A phenylalanine sits near the C-terminal end of the target, a chemotaxis protein from Gammaproteobacteria, on a helical surface that mixes hydrophobic and polar side chains.

Target: MPTGIVDALFKVGSALFDLRNALSEARQARKKTVADFLSGIAQTIETTSASLRQGIYPHGTCQELLAHADHMVKAIGDLVGETEATDLASQLKEVWQIEQLYGQLQSAAPEDKHRSLDTLDQAAGLFRATAAFVLVSP

The starting binder is a three-helix minibinder of 85 residues: SEDLSLEEQIEELEEELERVRESIFEFSPEELREDLDIVSDVAEVSASFEDLLGRGEDLSEERIERAVRRLRREFDKVERRLAAR

The two are predicted to dock like this:
């Protein structure tokens, strides 16, 4: 069965949280490049969540997630290995699940909508926290 | 207890923050999901501390002192929440 996009974002975010260890000896400019990449993903999620809370279709989200995924190997492939970066990108590319999420929220009970959107916001928070830790890592 | 020099206070914060970061770096994915607000708060305090270190030359000693006191209060709150989990 396909996994929900929210679960995929958490899996990618959690794997990237471990990335902070791979950057422990990296130069500050490299750390900033990776942190900007992570912050960009967080911003896409936050914009999507804001649209969904208003009942608005999240225009542009699928294209942004595909762009982030296409950048993944370039952004972190030399740090975690090309195979792992490709696997993370593949999980992020399941963007057609945004359409499924939008449809599910249109028919969901209010409590289920709130829970799903809170979880989506938590995924954005994970990417934000990871970006901050990358910048301050030894 | 507040007689530490400003430099000593900064060094103490740096050491304590390092220990807290090491602790949350061992979190499982489930712990991250359950305690993300604590993890996010630690990351924010960490980022604020590093920003202070980078800008310290441009700030008066009085402003640095106020920033250090603010960071210590925020760190103590986060540390208590982390210990209570």

All structures and outcomes here are computed, and none has been tested experimentally. Each candidate is made from, and compared with, the best design so far, called the reference. The first reference is the starting binder, which the model cannot place reliably on the target.

## Candidate 1

According to the prediction, the L32I, R33H variant binds worse than the reference. Helix 2 gains a β-branched side chain and loses a positive charge. Neither design docks convincingly, so no contacts explain the difference.

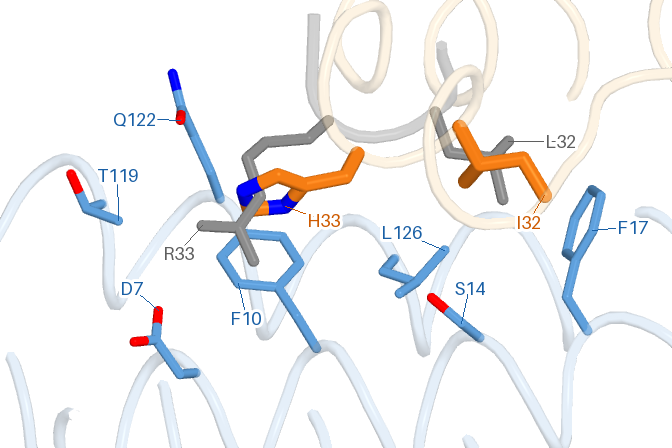
L32I and R33H near target D7, F10, S14 and F17, with old side chains in gray, new ones in orange and target residues in blue. Here and below, any dashes link polar atoms that lie close in one sampled model; only those that persist from model to model count as bonds in the text.

## Candidate 2

Predicted binding after R21S, I24L and P29H is worse than that of the reference. The first two replacements lie in helix 1, and the third removes a proline early in helix 2. The placement stays uncertain, leaving the cause open.

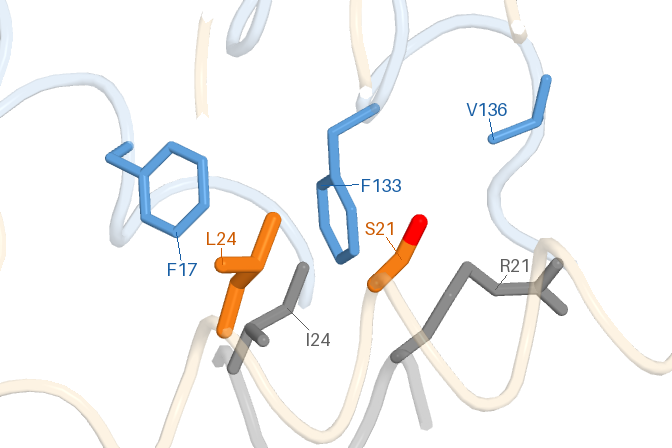
R21S and I24L near target F17, F133 and V136.

## Candidate 3

Computationally, the binder carrying S40Q and E50H compares very favorably with the reference, and replaces it. A defined complex appears, with helix 2 laying Q40 over target G125 and H50 against target V136. Glycine leaves room for a longer neighbor, and histidine probably suits a valine surface better than a carboxylate does. Either replacement, or both, may be responsible.

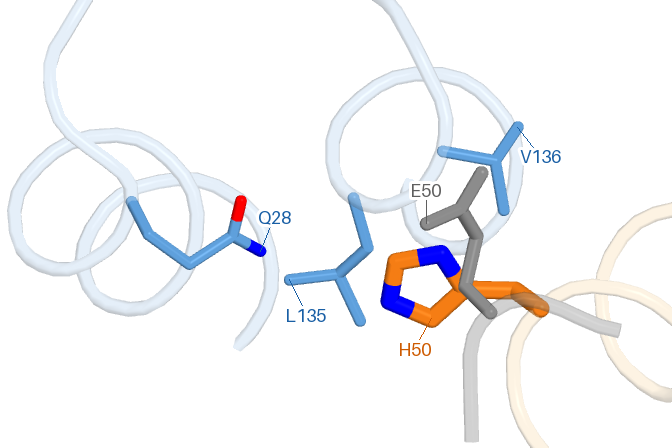
E50H beside target L135 and V136.

## Candidate 4

With the reference as the baseline, R21M, V45I and S46A raise predicted affinity, and all three are carried forward. Binder R21 lay against target F133 and V136; M21 keeps only F133, offering the ring a flexible, uncharged partner. A46 only grazes V136, which S46 met more fully, and position 45 stays off the interface.

Elsewhere, binder I24 gains contact with target F17, while binder V39 leaves F133 and the backbone of binder F25 loses its hydrogen bond to target R20. The gain may come from a less polar surface around F133.

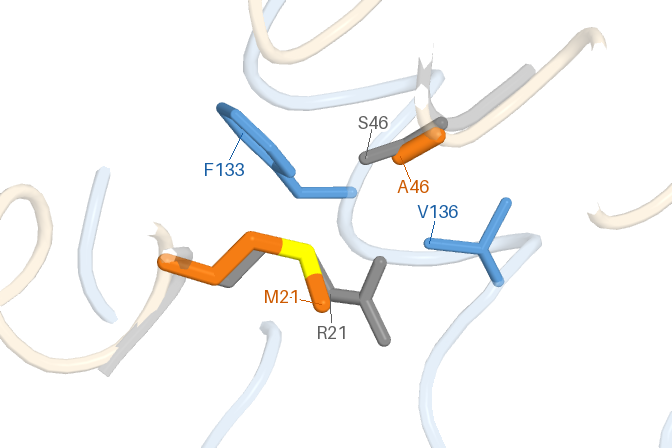
R21M and S46A beside target F133 and V136.

## Candidate 5

In the model, L36N, A43I and H50F make the binder less sticky toward the target. The pose changes. Binder L36 covered target F10, Q122 and L126, whereas N36 hydrogen-bonds to Q122 alone. Position 43 moves from target A129 and F133 to Q122, G125 and L126, and F50 adds target A132 and F133 to its V136 contact. These new contacts apparently do not repay the lost hydrophobic fit.

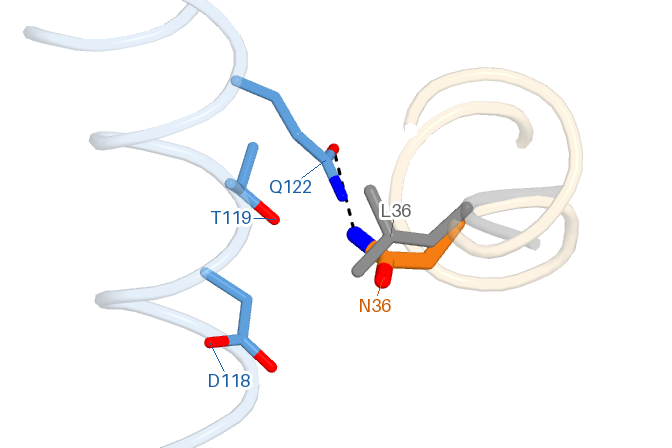
L36N near target D118, T119 and Q122, with the old binder laid onto the new pose.

## Candidate 6

The R33E, L36R, V42F variant is predicted to bind far worse than the reference. It has no dependable placement. Binder R33 formed a salt bridge with target D7 and lay against F10, so glutamate would set like charges together. R36 would bring charge to the hydrophobic F10 and L126, and F42 may be too large where valine met target F133.

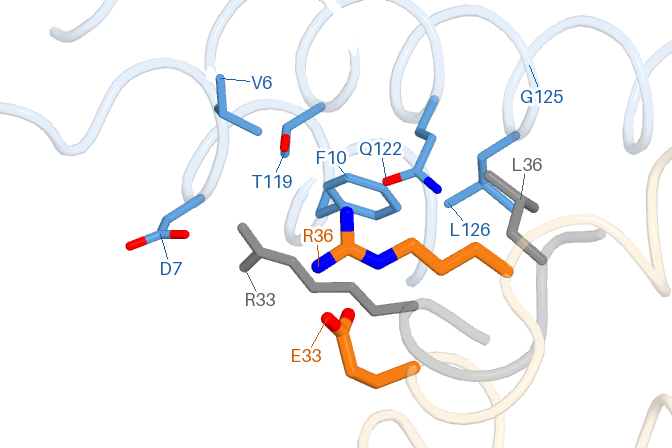
L36R and R33E near target D7, F10, Q122 and L126, with the variant laid onto the earlier pose.

## Candidate 7

Computed binding after F25Y, P29F and Q40H is much worse than that of the reference. The complex is no longer well defined. Binder F25 nestled among target F17, R20 and F133, where an added hydroxyl may not fit. P29 rested on target S14 and Q40 brushed G125, and aromatic rings could crowd either spot.

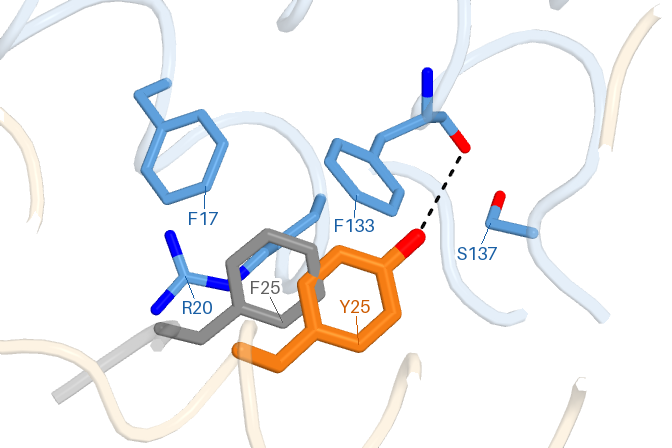
F25Y among target F17, R20 and F133.

## Candidate 8

Computationally, the binder carrying L32W and V42M compares very unfavorably with the reference. Binder L32 filled the space between target S14, F17 and L126, and V42 lay against F133. Both replacements remain hydrophobic, yet the model cannot settle on a pose, which suggests a problem of size or shape.

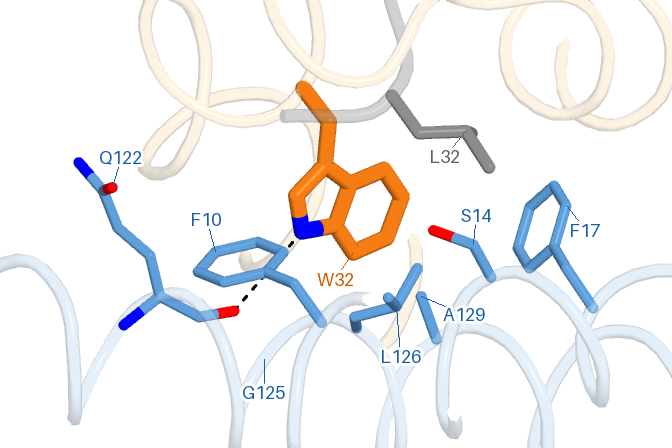
L32W near target S14, F17 and L126.

## Candidate 9

Relative to the reference, L36T, A46L and A47F sharply lower predicted affinity. No reliable complex remains. Threonine would bring a hydroxyl to the patch of target F10, Q122 and L126 that leucine covered. Both binder alanines only skimmed target V136, and larger side chains there may push helix 2 away.

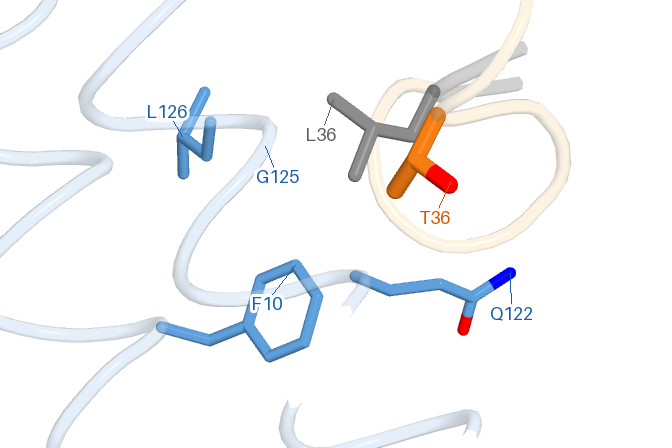
L36T near target F10, Q122 and L126, with the variant laid onto the earlier pose.

## Candidate 10

In the model, R33E, A43V and L59F leave the binder far less sticky toward the target. It docks differently. E33 has no lasting contact to replace arginine's hold on target D7 and F10, and V43 shifts from target A129 and F133 to G125 and L126. Loop position 59 stays clear of the target, so the other two replacements are the likelier causes.

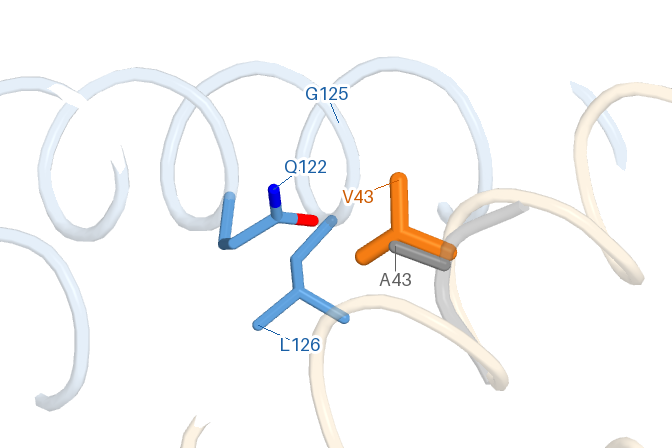
A43V near target Q122, G125 and L126, with the old binder laid onto the new pose.

## Candidate 11

According to the prediction, the I24V, L36V, K77A variant binds better than the reference, and it becomes the new one. Binder position 24 trades target F17 for F133. V36 keeps target Q122 and L126 but no longer reaches F10. Position 77, in helix 3, is away from the interface before and after.

Slightly smaller hydrophobes may let the helices seat more comfortably, though the contacts alone do not explain the gain. Valine has nearly the shape of the threonine in candidate 9, hinting that polarity matters at position 36.

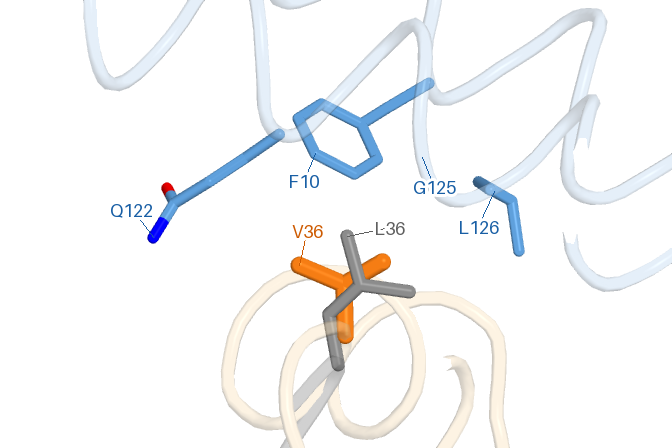
L36V near target F10, Q122 and L126.

## Candidate 12

Predicted binding after A43G and A46I is far worse than that of the reference. Binder A43 sat snugly against target A129 and F133, while glycine makes only glancing contact with those and A132. I46 engages F133 and V136 where alanine just brushed V136, but binder P29 loses target S14. Glycine may weaken helix 2 and leave a gap, and isoleucine may tilt the binder.

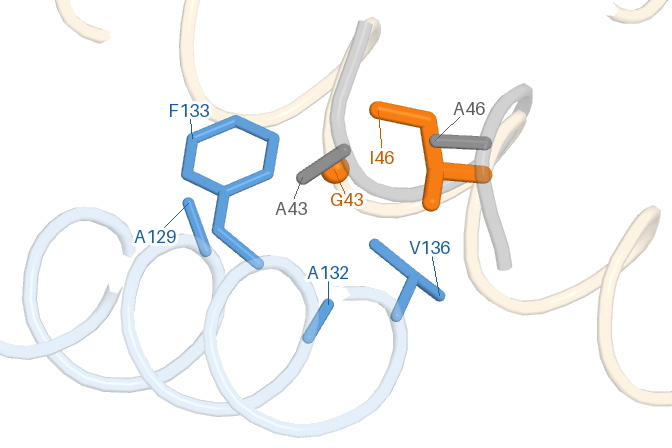
A43G and A46I beside target A129, A132, F133 and V136.

## Candidate 13

Computationally, the binder carrying L32F, D37E and A46E fares far worse than the reference. Its position on the target becomes uncertain. F32 may overfill leucine's space between target S14, F17 and L126, and E46 would put a charge beside target V136. D37E looks milder, since it keeps the charge of a residue that only grazed target Q122.

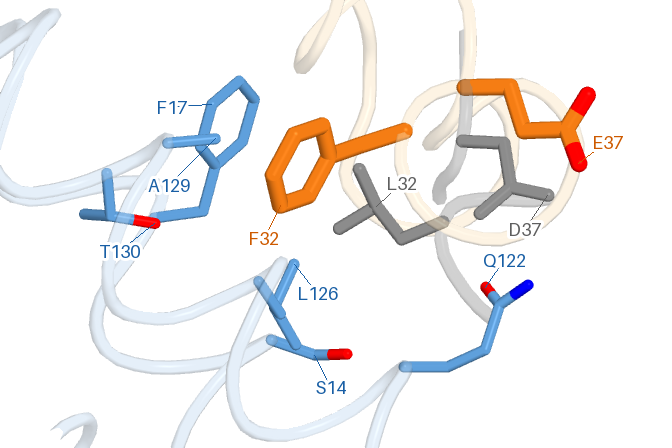
L32F and D37E near target S14, F17, Q122 and L126.

## Candidate 14

Against the reference, M21R, D35Y and Q40S greatly lower predicted affinity. The binder adopts another pose. R21 keeps methionine's contact with target F133, lies against target F17, hydrogen-bonds to its backbone and forms a salt bridge with target D18. Y35 reaches F133, whereas D35 had no lasting contact. S40 gives up glutamine's place over target G125 and only skims A132.

Arginine at 21 was compatible with the pose of candidate 3, so the other replacements may drive the shift. Attractive contacts in a new pose need not add up to a better design.

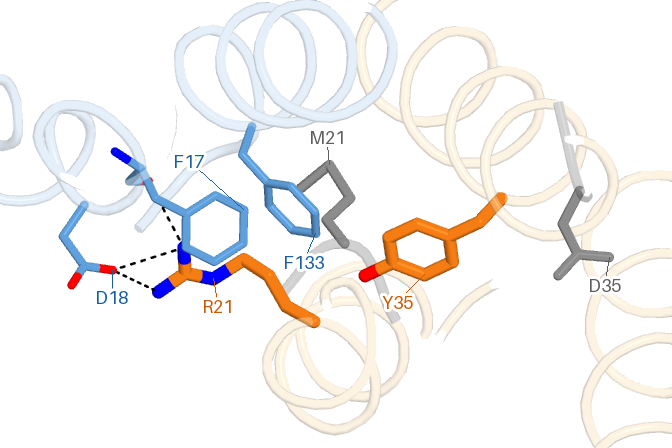
M21R and D35Y near target F17, D18 and F133, with the old binder laid onto the new pose.

## Candidate 15

In the model, L32A, V36Y and A43V render the binder much less sticky toward the target. It cannot be placed with confidence. Alanine would vacate the space by target S14, F17 and L126. Tyrosine may crowd Q122 and L126, and valine may be too broad for alanine's seat on target A129 and F133.

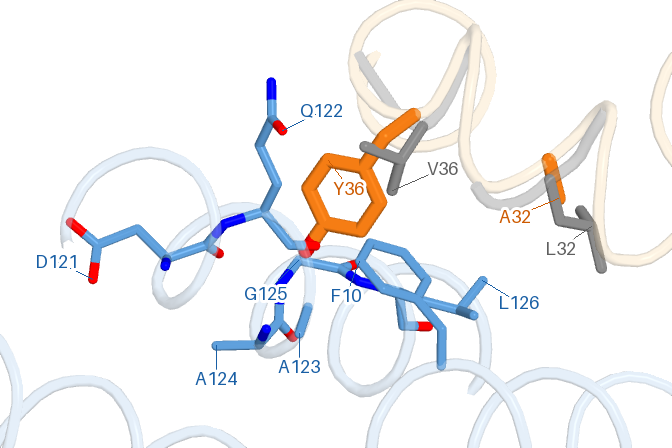
V36Y and L32A near target F10, Q122 and L126, with the variant laid onto the earlier pose.

## Candidate 16

The R33E, V36R variant is predicted to bind far worse than the reference. In a changed pose, E33 loses arginine's salt bridge to target D7 and its contact with F10, and only grazes target R115. R36 trades valine's fit against target Q122 and L126 for a backbone hydrogen bond to Q122 and a place against R115, whose like charge probably repels it.

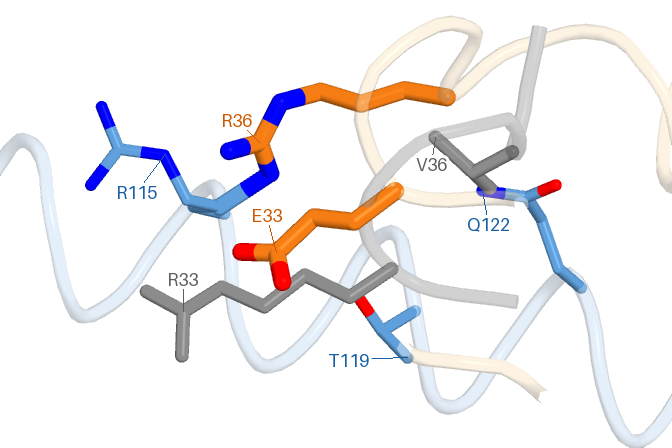
V36R and R33E near target R115, T119 and Q122, with the old binder laid onto the new pose.

## What the target wants

The best design is candidate 11, which combines R21M, I24V, L36V, S40Q, V45I, S46A, E50H and K77A. It has a confidently modelled interface and is predicted to bind far better than the start.

Final binder: SEDLSLEEQIEELEEELERVMESVFEFSPEELREDVDIVQDVAEIAASFHDLLGRGEDLSEERIERAVRRLRREFDAVERRLAAR

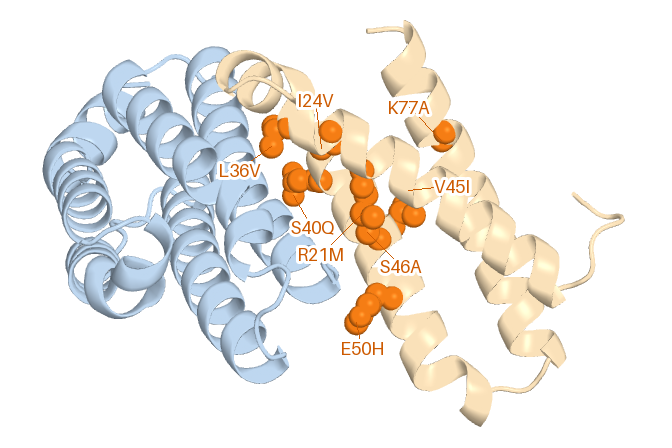
The final complex, with the target in pale blue, the binder in pale orange and side chains that differ from the start as orange spheres.

The predictions favor a closely fitted hydrophobic surface around target F133, supplied by binder M21, V24, F25, V42 and A43. Binder F25 also meets target F17 and R20, hydrogen-bonding to R20 through its backbone, while V39 rests on F17 and P29 on target S14.

Along helix 2, they favor leucine at 32 between target S14, F17 and L126, arginine at 33 paired with target D7, and a modest aliphatic residue at 36 against target Q122 and L126. Glutamine at 40 over target G125 and histidine at 50 against target V136 arrive together with the first defined pose and are worth keeping. Positions 43 and 46 do best with alanine.

The predictions disfavor an acid at 33, polar or aromatic residues at 36, a larger or smaller residue at 32 or 43, and added bulk at 42 or 46. Every candidate carries several replacements, so each of these preferences is an inference from combined changes.